The target is the acyl carrier protein of Corynebacterium massiliense.

Target sequence: MSNDLEAQLKAHFNSDAAPADAPGNEPESTFAEVVQLVSKATGVSADDIERESSLEDLGATSLALIELTVRMEQEFGVRFEEKTAAGFTTVGEVVDYVDARRKQNQSAQS

Starting minibinder: SEEVEEEFDKIVDELAEEFLEELSDKKIRKKFKKMFKTFKKLIKKLAREAPGGFSLEERMRYFQMFLPFFLVMAQ

The predicted pose of the binder on its target:
């Protein structure tokens, strides 16, 4: 009975779902978005990309890394520092960085 | 715009030439020249996809950000 209202709120898809629908569940959503960009930049299937995946092993080096970084800045509204962009090893590190920066940007835009 | 693209290309070419003069290894110099050329093409492509494009300042920021990557990747 107590969850009927939340079930009817599923029209607010992806934003307001209950325990997995908490507002702070953006790391998983950010993961999906980052994986799509990594896949586009490297040519690796999104299904083969995991948080533990090495960017170097996926081929996100040189030009692919540049393209990925620029696309993430444009798509997510975040800014990468030179040292930070060179310092990522895994997809999960990128996801966590982007998610944290998106939350910072939301707070700064009040 | 096409004017911003031409100005960026000129600036990158001038800076790249100055940088390349400091490199003595011909194989490394050739690799960097190719990477600079490809970088300019990539920025042009991405700017076309962005609404409003990239300003000269934004293009220069990306160039400066990725220059150390070129040094690492040239090895």
């Amino acid at each position: 009975m107590s969850n009927d209202l939340e079930a009817q709120l599923k029209a607010h898809f992806n934003s307001d779902a209950a325990p997995a629908d908490a507002p702070g569940n953006e790391p998983e959503s950010t993961f999906a978005e980052v994986v799509q960009l990594v896949s586009k930049a490297t040519g690796v299937s999104a299904d083969d990309i995991e948080r533990e995946s090495s960017l170097e092993d996926l081929g996100a080096t040189s030009l692919a890394l540049i393209e990925l970084t620029v696309r993430m800045e444009q798509e997510f509204g975040v800014r990468f520092e030179e040292k930070t962009a060179a310092g990522f090893t895994t997809v999960g590190e990128v996801v966590d960085y982007v998610d944290a920066r998106r939350k910072q940007n939301q707070s700064a835009q009040s | 715009s096409e004017e911003v693209e031409e100005e960026f290309d000129k600036i990158v070419d001038e800076l790249a030439e100055e940088f390349l003069e400091e490199l003595s290894d011909k194989k490394i110099r050739k690799k960097f020249k190719k990477m600079f050329k490809t970088f300019k093409k990539l920025i042009k492509k991405l700017a076309r996809e962005a609404p409003g494009g990239f300003s000269l300042e934004e293009r220069m920021r990306y160039f400066q950000m990725f220059l150390p990557f070129f040094l690492v990747m040239a090895q």

All structures and binding effects here are model predictions, so experiments might show otherwise.

Is the Q64L, F66E variant predicted to bind better than the starting design, our first baseline? No, it is predicted to be far worse, with no reliable pose. In the baseline, binder Phe66 rests on target Ile66 and Thr69, while binder Gln64 only grazes target Glu82. Putting a charge against that largely nonpolar patch is the likelier problem, though this round does not separate the mutations.

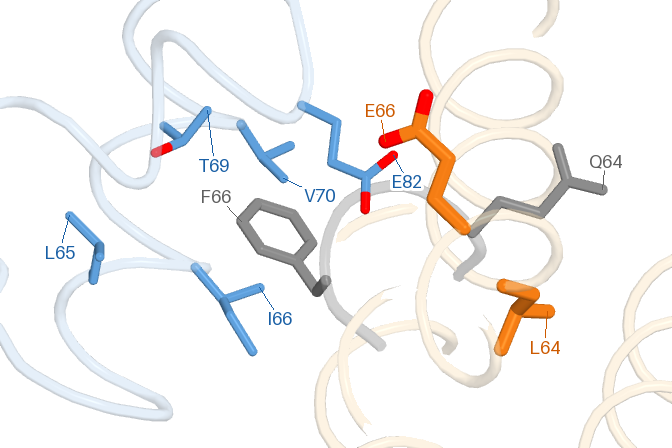
F66E and Q64L laid onto the earlier pose near target Ile66, Thr69 and Glu82, with old side chains gray, new ones orange and target residues blue. Each close-up shows one of several predicted models, with close polar atoms joined by dashes; only those that persist from model to model count as bonds in the text.

Would you agree that E49Q with R61N improves predicted binding? You should disagree: it is far worse, and no convincing complex emerges. Binder Glu49 normally forms a salt bridge with target Arg71. Binder Arg61 forms another with target Glu73, lies against Arg79 despite their like charges, and hydrogen-bonds to the Phe80 backbone. Neutral amides cannot make either salt bridge, which may explain the decline.

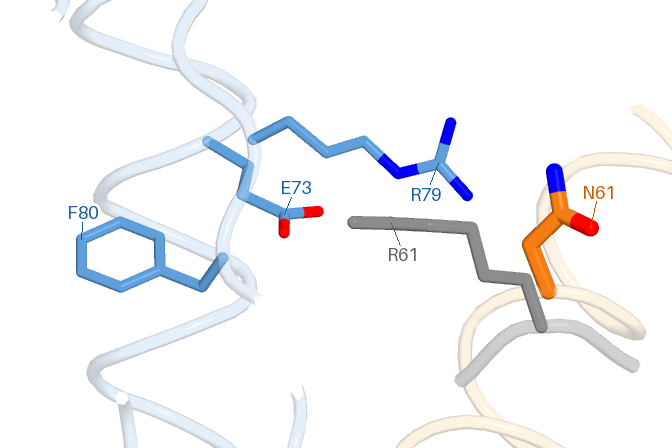
R61N beside target Glu73, Arg79 and Phe80.

Is the F39Y, F54Y variant predicted to bind worse than the baseline? Yes, it is worse. Binder Tyr39 keeps the contact with target Ile66. In the binder's loop, Tyr54 still touches target Val70 and Gln74 and adds a hydrogen bond to Gln74, but binder Tyr62 loses its own bond to that residue. The added hydroxyls seem merely to trade one hydrogen bond for another.

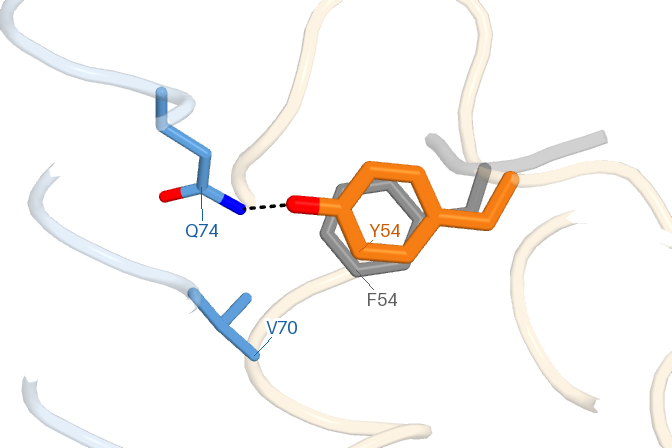
F54Y beside target Val70 and Gln74.

How does predicted affinity respond to R61E with F69L? It falls sharply, and the binder cannot be placed with confidence. Glutamate at binder position 61 would repel target Glu73, which arginine attracts. Leucine also replaces the ring that covers target Leu65, Ala85 and Ala86. The charge reversal is the more obvious suspect, but either could contribute.

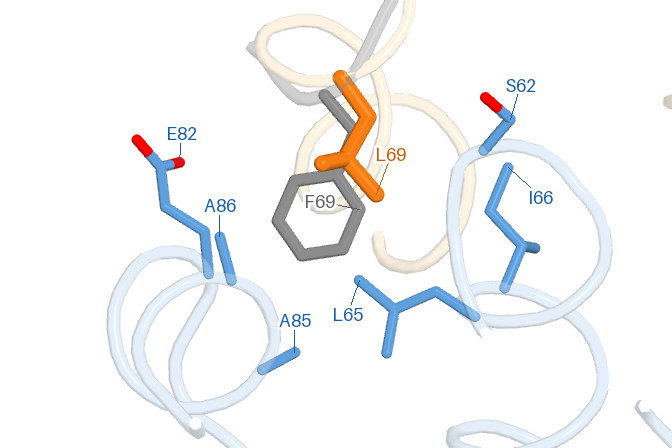
F69L near target Leu65, Ala85 and Ala86.

Does L46W make a better predicted binder? No, a worse one, without a dependable pose. Leu46, on the binder's second helix, fits against target Glu67, Val70 and Arg71. Tryptophan is also hydrophobic, but its broad, rigid rings probably suit this space less well than leucine does.

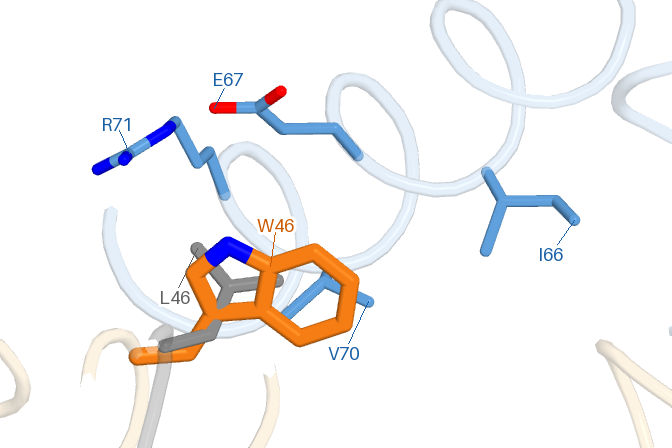
L46W beside target Glu67, Val70 and Arg71.

Suppose someone says M35E with T38E improves predicted binding: do you agree? You should, because it does, and this variant becomes the baseline. Binder Glu38 touches target Leu63 as threonine did, and Glu35, like methionine, only brushes the target around Ser62. Binder Phe39 moves from target Ile66 to Leu63, Leu42 also reaches Leu63, and Phe66 trades target Thr69 for Ser62. Neither glutamate forms a salt bridge with the target, and the contacts do not clearly explain the gain.

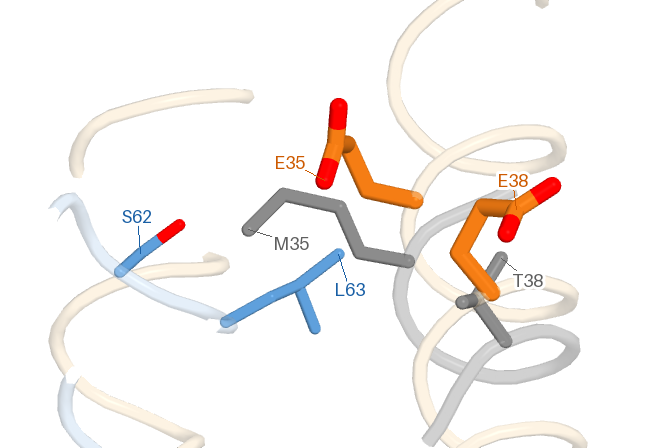
M35E and T38E near target Ser62 and Leu63.

Does Y62N weaken predicted binding? Yes, greatly. Tyr62, on the binder's third helix, lies against target Val70 and Glu73 and hydrogen-bonds to Glu73. Asparagine keeps only the Val70 contact. It is probably too short to replace a ring that both covers the surface and carries a hydroxyl out to the carboxylate.

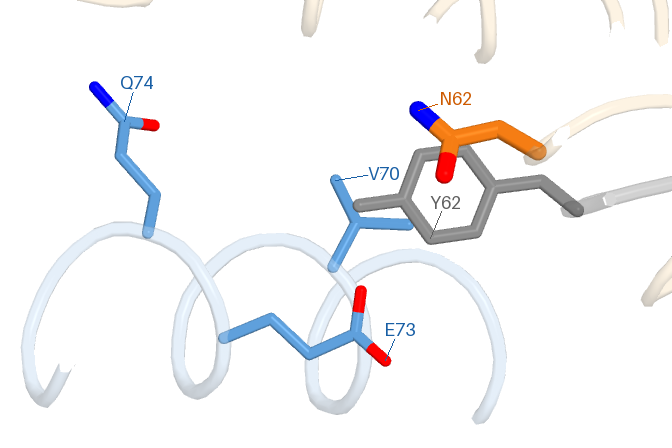
Y62N near target Val70, Glu73 and Gln74.

What happens to predicted affinity with R61L? It falls. Binder Leu61 hardly reaches target Arg79, and both the salt bridge to Glu73 and the hydrogen bond to the Phe80 backbone disappear. This single mutation suggests that arginine's polar interactions outweigh any repulsion from the neighboring target arginine.

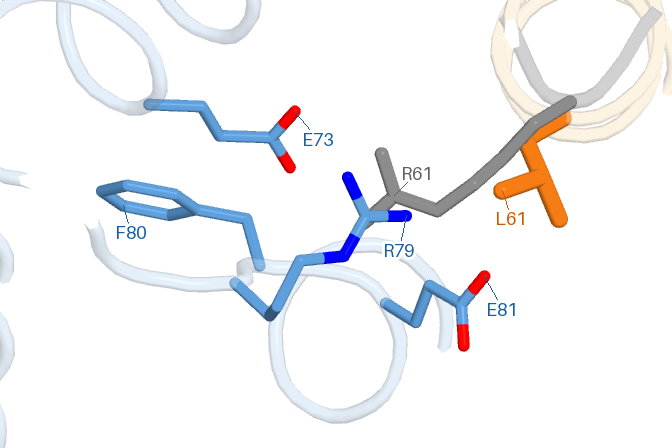
R61L near target Glu73, Arg79 and Phe80.

Is R61K with F66W expected to beat the baseline? No, it is predicted to be far worse. Binder Lys61 keeps the positive charge but makes no lasting contact with the target. Binder Trp66 retains target Ile66 and exchanges Ser62 and Leu63 for Thr69, Glu82 and Ala85. Charge alone seems unable to replace arginine's long reach and multiple hydrogen-bond donors, though tryptophan's share in the result is unknown.

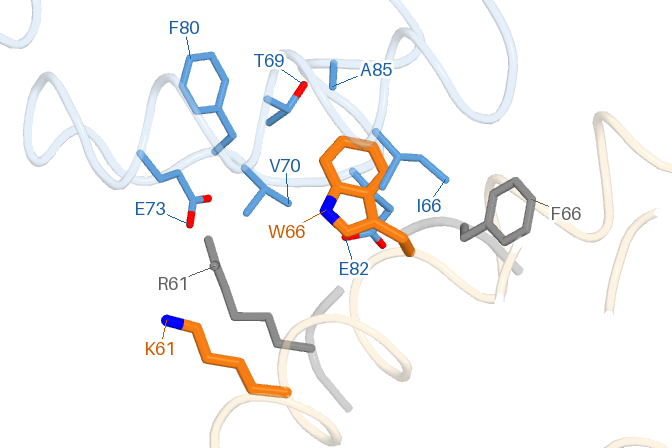
R61K and F66W near target Ile66, Thr69, Glu73, Phe80 and Glu82.

Would you accept that F39P with L46H improves predicted binding? You should not: it is far worse and yields no trustworthy pose. Proline removes the binder ring that touches target Leu63 and may distort the second helix. Histidine puts a polar ring where leucine meets target Glu67, Val70 and Arg71. Either could be responsible.

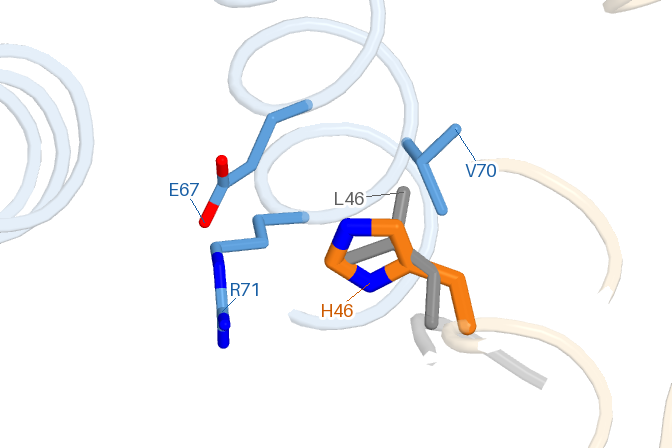
L46H beside target Glu67, Val70 and Arg71.

Is the F66Y variant a weaker predicted binder than the baseline? Yes, and its pose shifts. Binder Phe66 sits on target Ser62, Leu63 and Ile66, whereas Tyr66 meets Val70 and hydrogen-bonds to Glu73. Binder Leu46 loses target Glu67 and Arg71. The hydroxyl may find its partner at the expense of the overall fit.

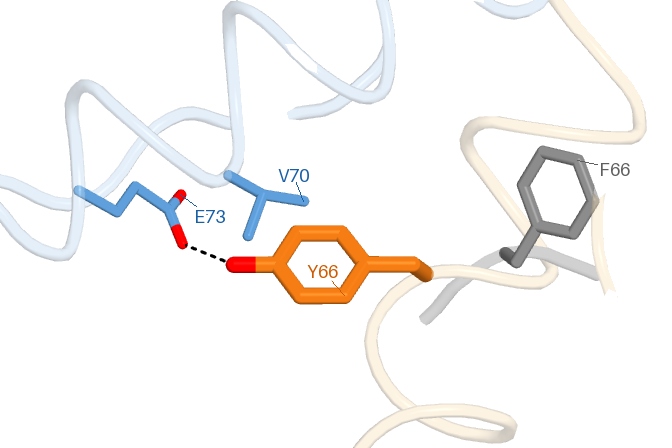
F66Y near target Val70 and Glu73, with the old binder laid onto the new pose.

How does E14K affect predicted affinity? It holds about steady, and the baseline stays. Position 14 is on the binder's first helix, where neither glutamate nor lysine makes a sustained target contact. That probably explains why reversing the charge matters so little.

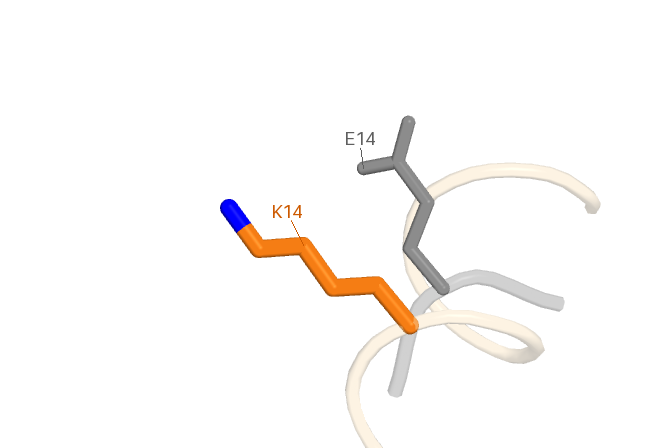
E14K, with no target residue close enough to be drawn.

Is the P68A variant predicted to be the better binder? Yes, and it becomes the baseline. Binder Pro68 has no stable target contact, whereas Ala68 touches target Glu82. Neighboring Phe69 gains target Ile66 and Ala86, while binder Phe39 returns from Leu63 to Ile66. Alanine restores a backbone hydrogen-bond donor that proline lacks, so it may steady the third helix.

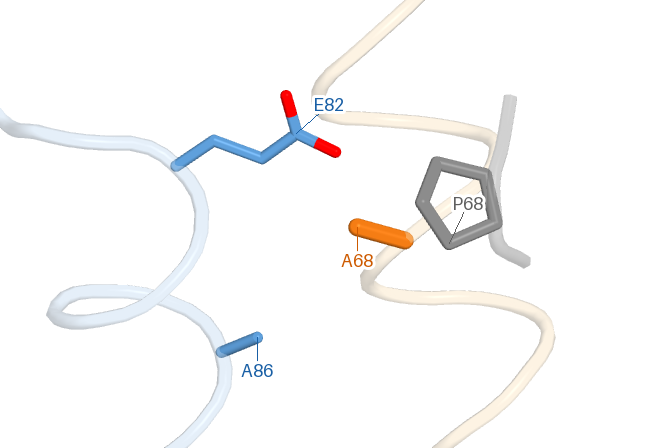
P68A near target Glu82 and Ala86.

Do you agree that F39I with F70Q strengthens predicted binding? You should disagree: it is about equal, and neither mutation is kept. Binder Ile39 touches target Leu63 as well as Ile66. Binder Gln70 hydrogen-bonds to target Ser62, which phenylalanine only skimmed. Such bonds may do little more than replace bonds to water.

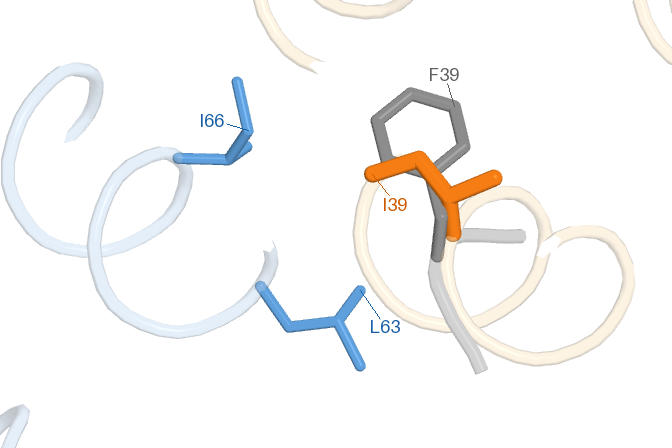
F39I beside target Leu63 and Ile66.

Does E38Q lower predicted affinity? No, the two are comparable, and Glu38 stays. Either binder side chain leans on target Leu63, suggesting that this contact does not depend on the negative charge.

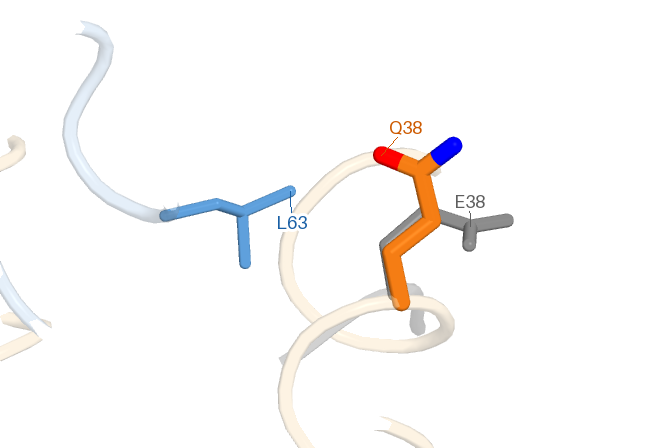
E38Q beside target Leu63.

What does F39V do to predicted affinity? It leaves it roughly level, so Phe39 stays. Binder Val39 touches target Leu63 instead of Ile66, and binder Leu42 loses target Glu67. As with isoleucine, a smaller nonpolar side chain appears sufficient here.

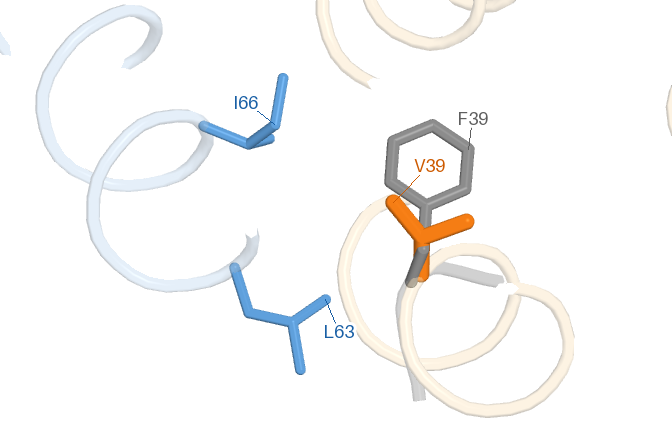
F39V near target Leu63 and Ile66.

Is F66W with F69I predicted to outperform the baseline? Yes, and both mutations are carried forward. Binder Trp66 keeps target Ser62 and Ile66 and adds a hydrogen bond to Ser62, as does binder Glu35. Binder Ile69 preserves phenylalanine's contacts with target Ser62, Leu65, Ile66, Ala85 and Ala86. The smaller isoleucine may make room for tryptophan, though neither is tested alone. Tryptophan's earlier poor showing came in a different background, with Lys61, Pro68 and Phe69.

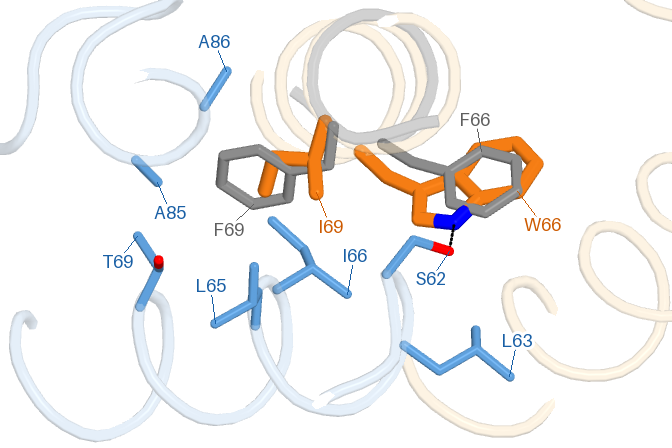
F66W and F69I near target Ser62, Leu65, Ile66, Ala85 and Ala86.

Would you agree that M65I with V72A gives better predicted binding? You should, and this variant becomes the baseline. Binder Ile65 keeps methionine's contact with target Glu82 and swaps Phe80 for Ile66, which binder Ile69 gives up. Binder Ala72 touches target Ala86 just as valine did. Isoleucine is less flexible than methionine and alanine favors helices more than valine, so either might help.

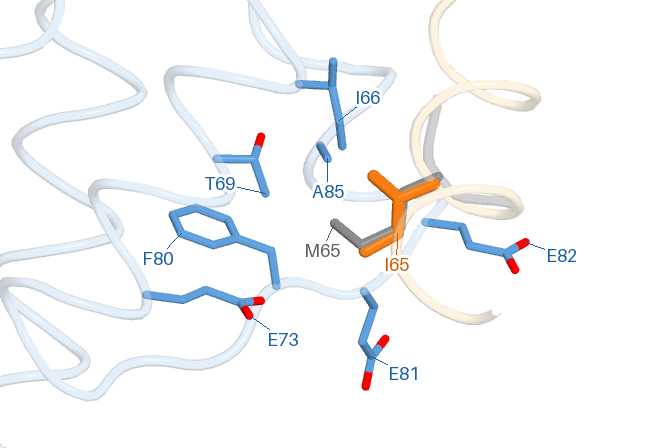
M65I near target Ile66, Phe80 and Glu82.

This last baseline is the best design overall. It carries M35E, T38E, M65I, F66W, P68A, F69I and V72A, has a confidently modelled interface, and is predicted to bind far better than the start.

Final minibinder: SEEVEEEFDKIVDELAEEFLEELSDKKIRKKFKKEFKEFKKLIKKLAREAPGGFSLEERMRYFQIWLAIFLAMAQ

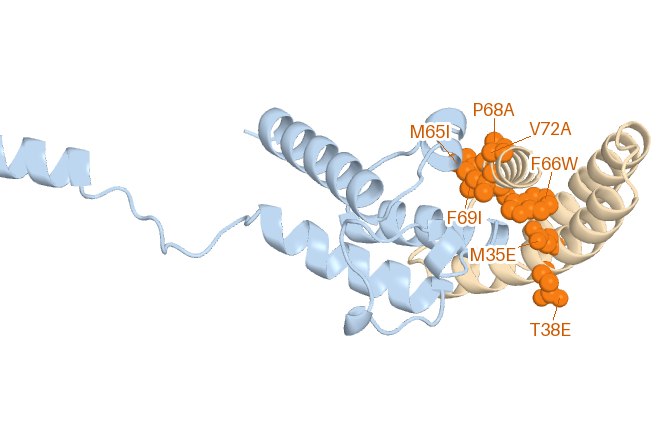
The whole final complex, with the target pale blue, the binder pale orange and side chains that differ from the start as orange spheres.

Against this target, the predictions favor a nonpolar center with precisely placed polar partners. Binder Phe39, Ile65 and Trp66 gather around target Ile66, Leu46 and Phe54 cover target Val70, and Ile69 and Ala72 meet the patch formed by target Leu65, Ala85 and Ala86. Keep arginine at binder position 61 for target Glu73 and the Phe80 backbone, and tyrosine at 62 for Val70 and Glu73. Binder Glu49 pairs with target Arg71, and Glu35 and Trp66 hydrogen-bond to target Ser62, though their separate contributions are unknown. Alanine is favored over proline at binder position 68, while 14, 38 and 39 tolerate some variation.

The predictions argue against replacing binder Arg61, shortening Tyr62, putting a ring at 46, or placing tyrosine or glutamate at 66. They also show that an added hydrogen bond need not help, so judge each one by what happens to the surrounding fit.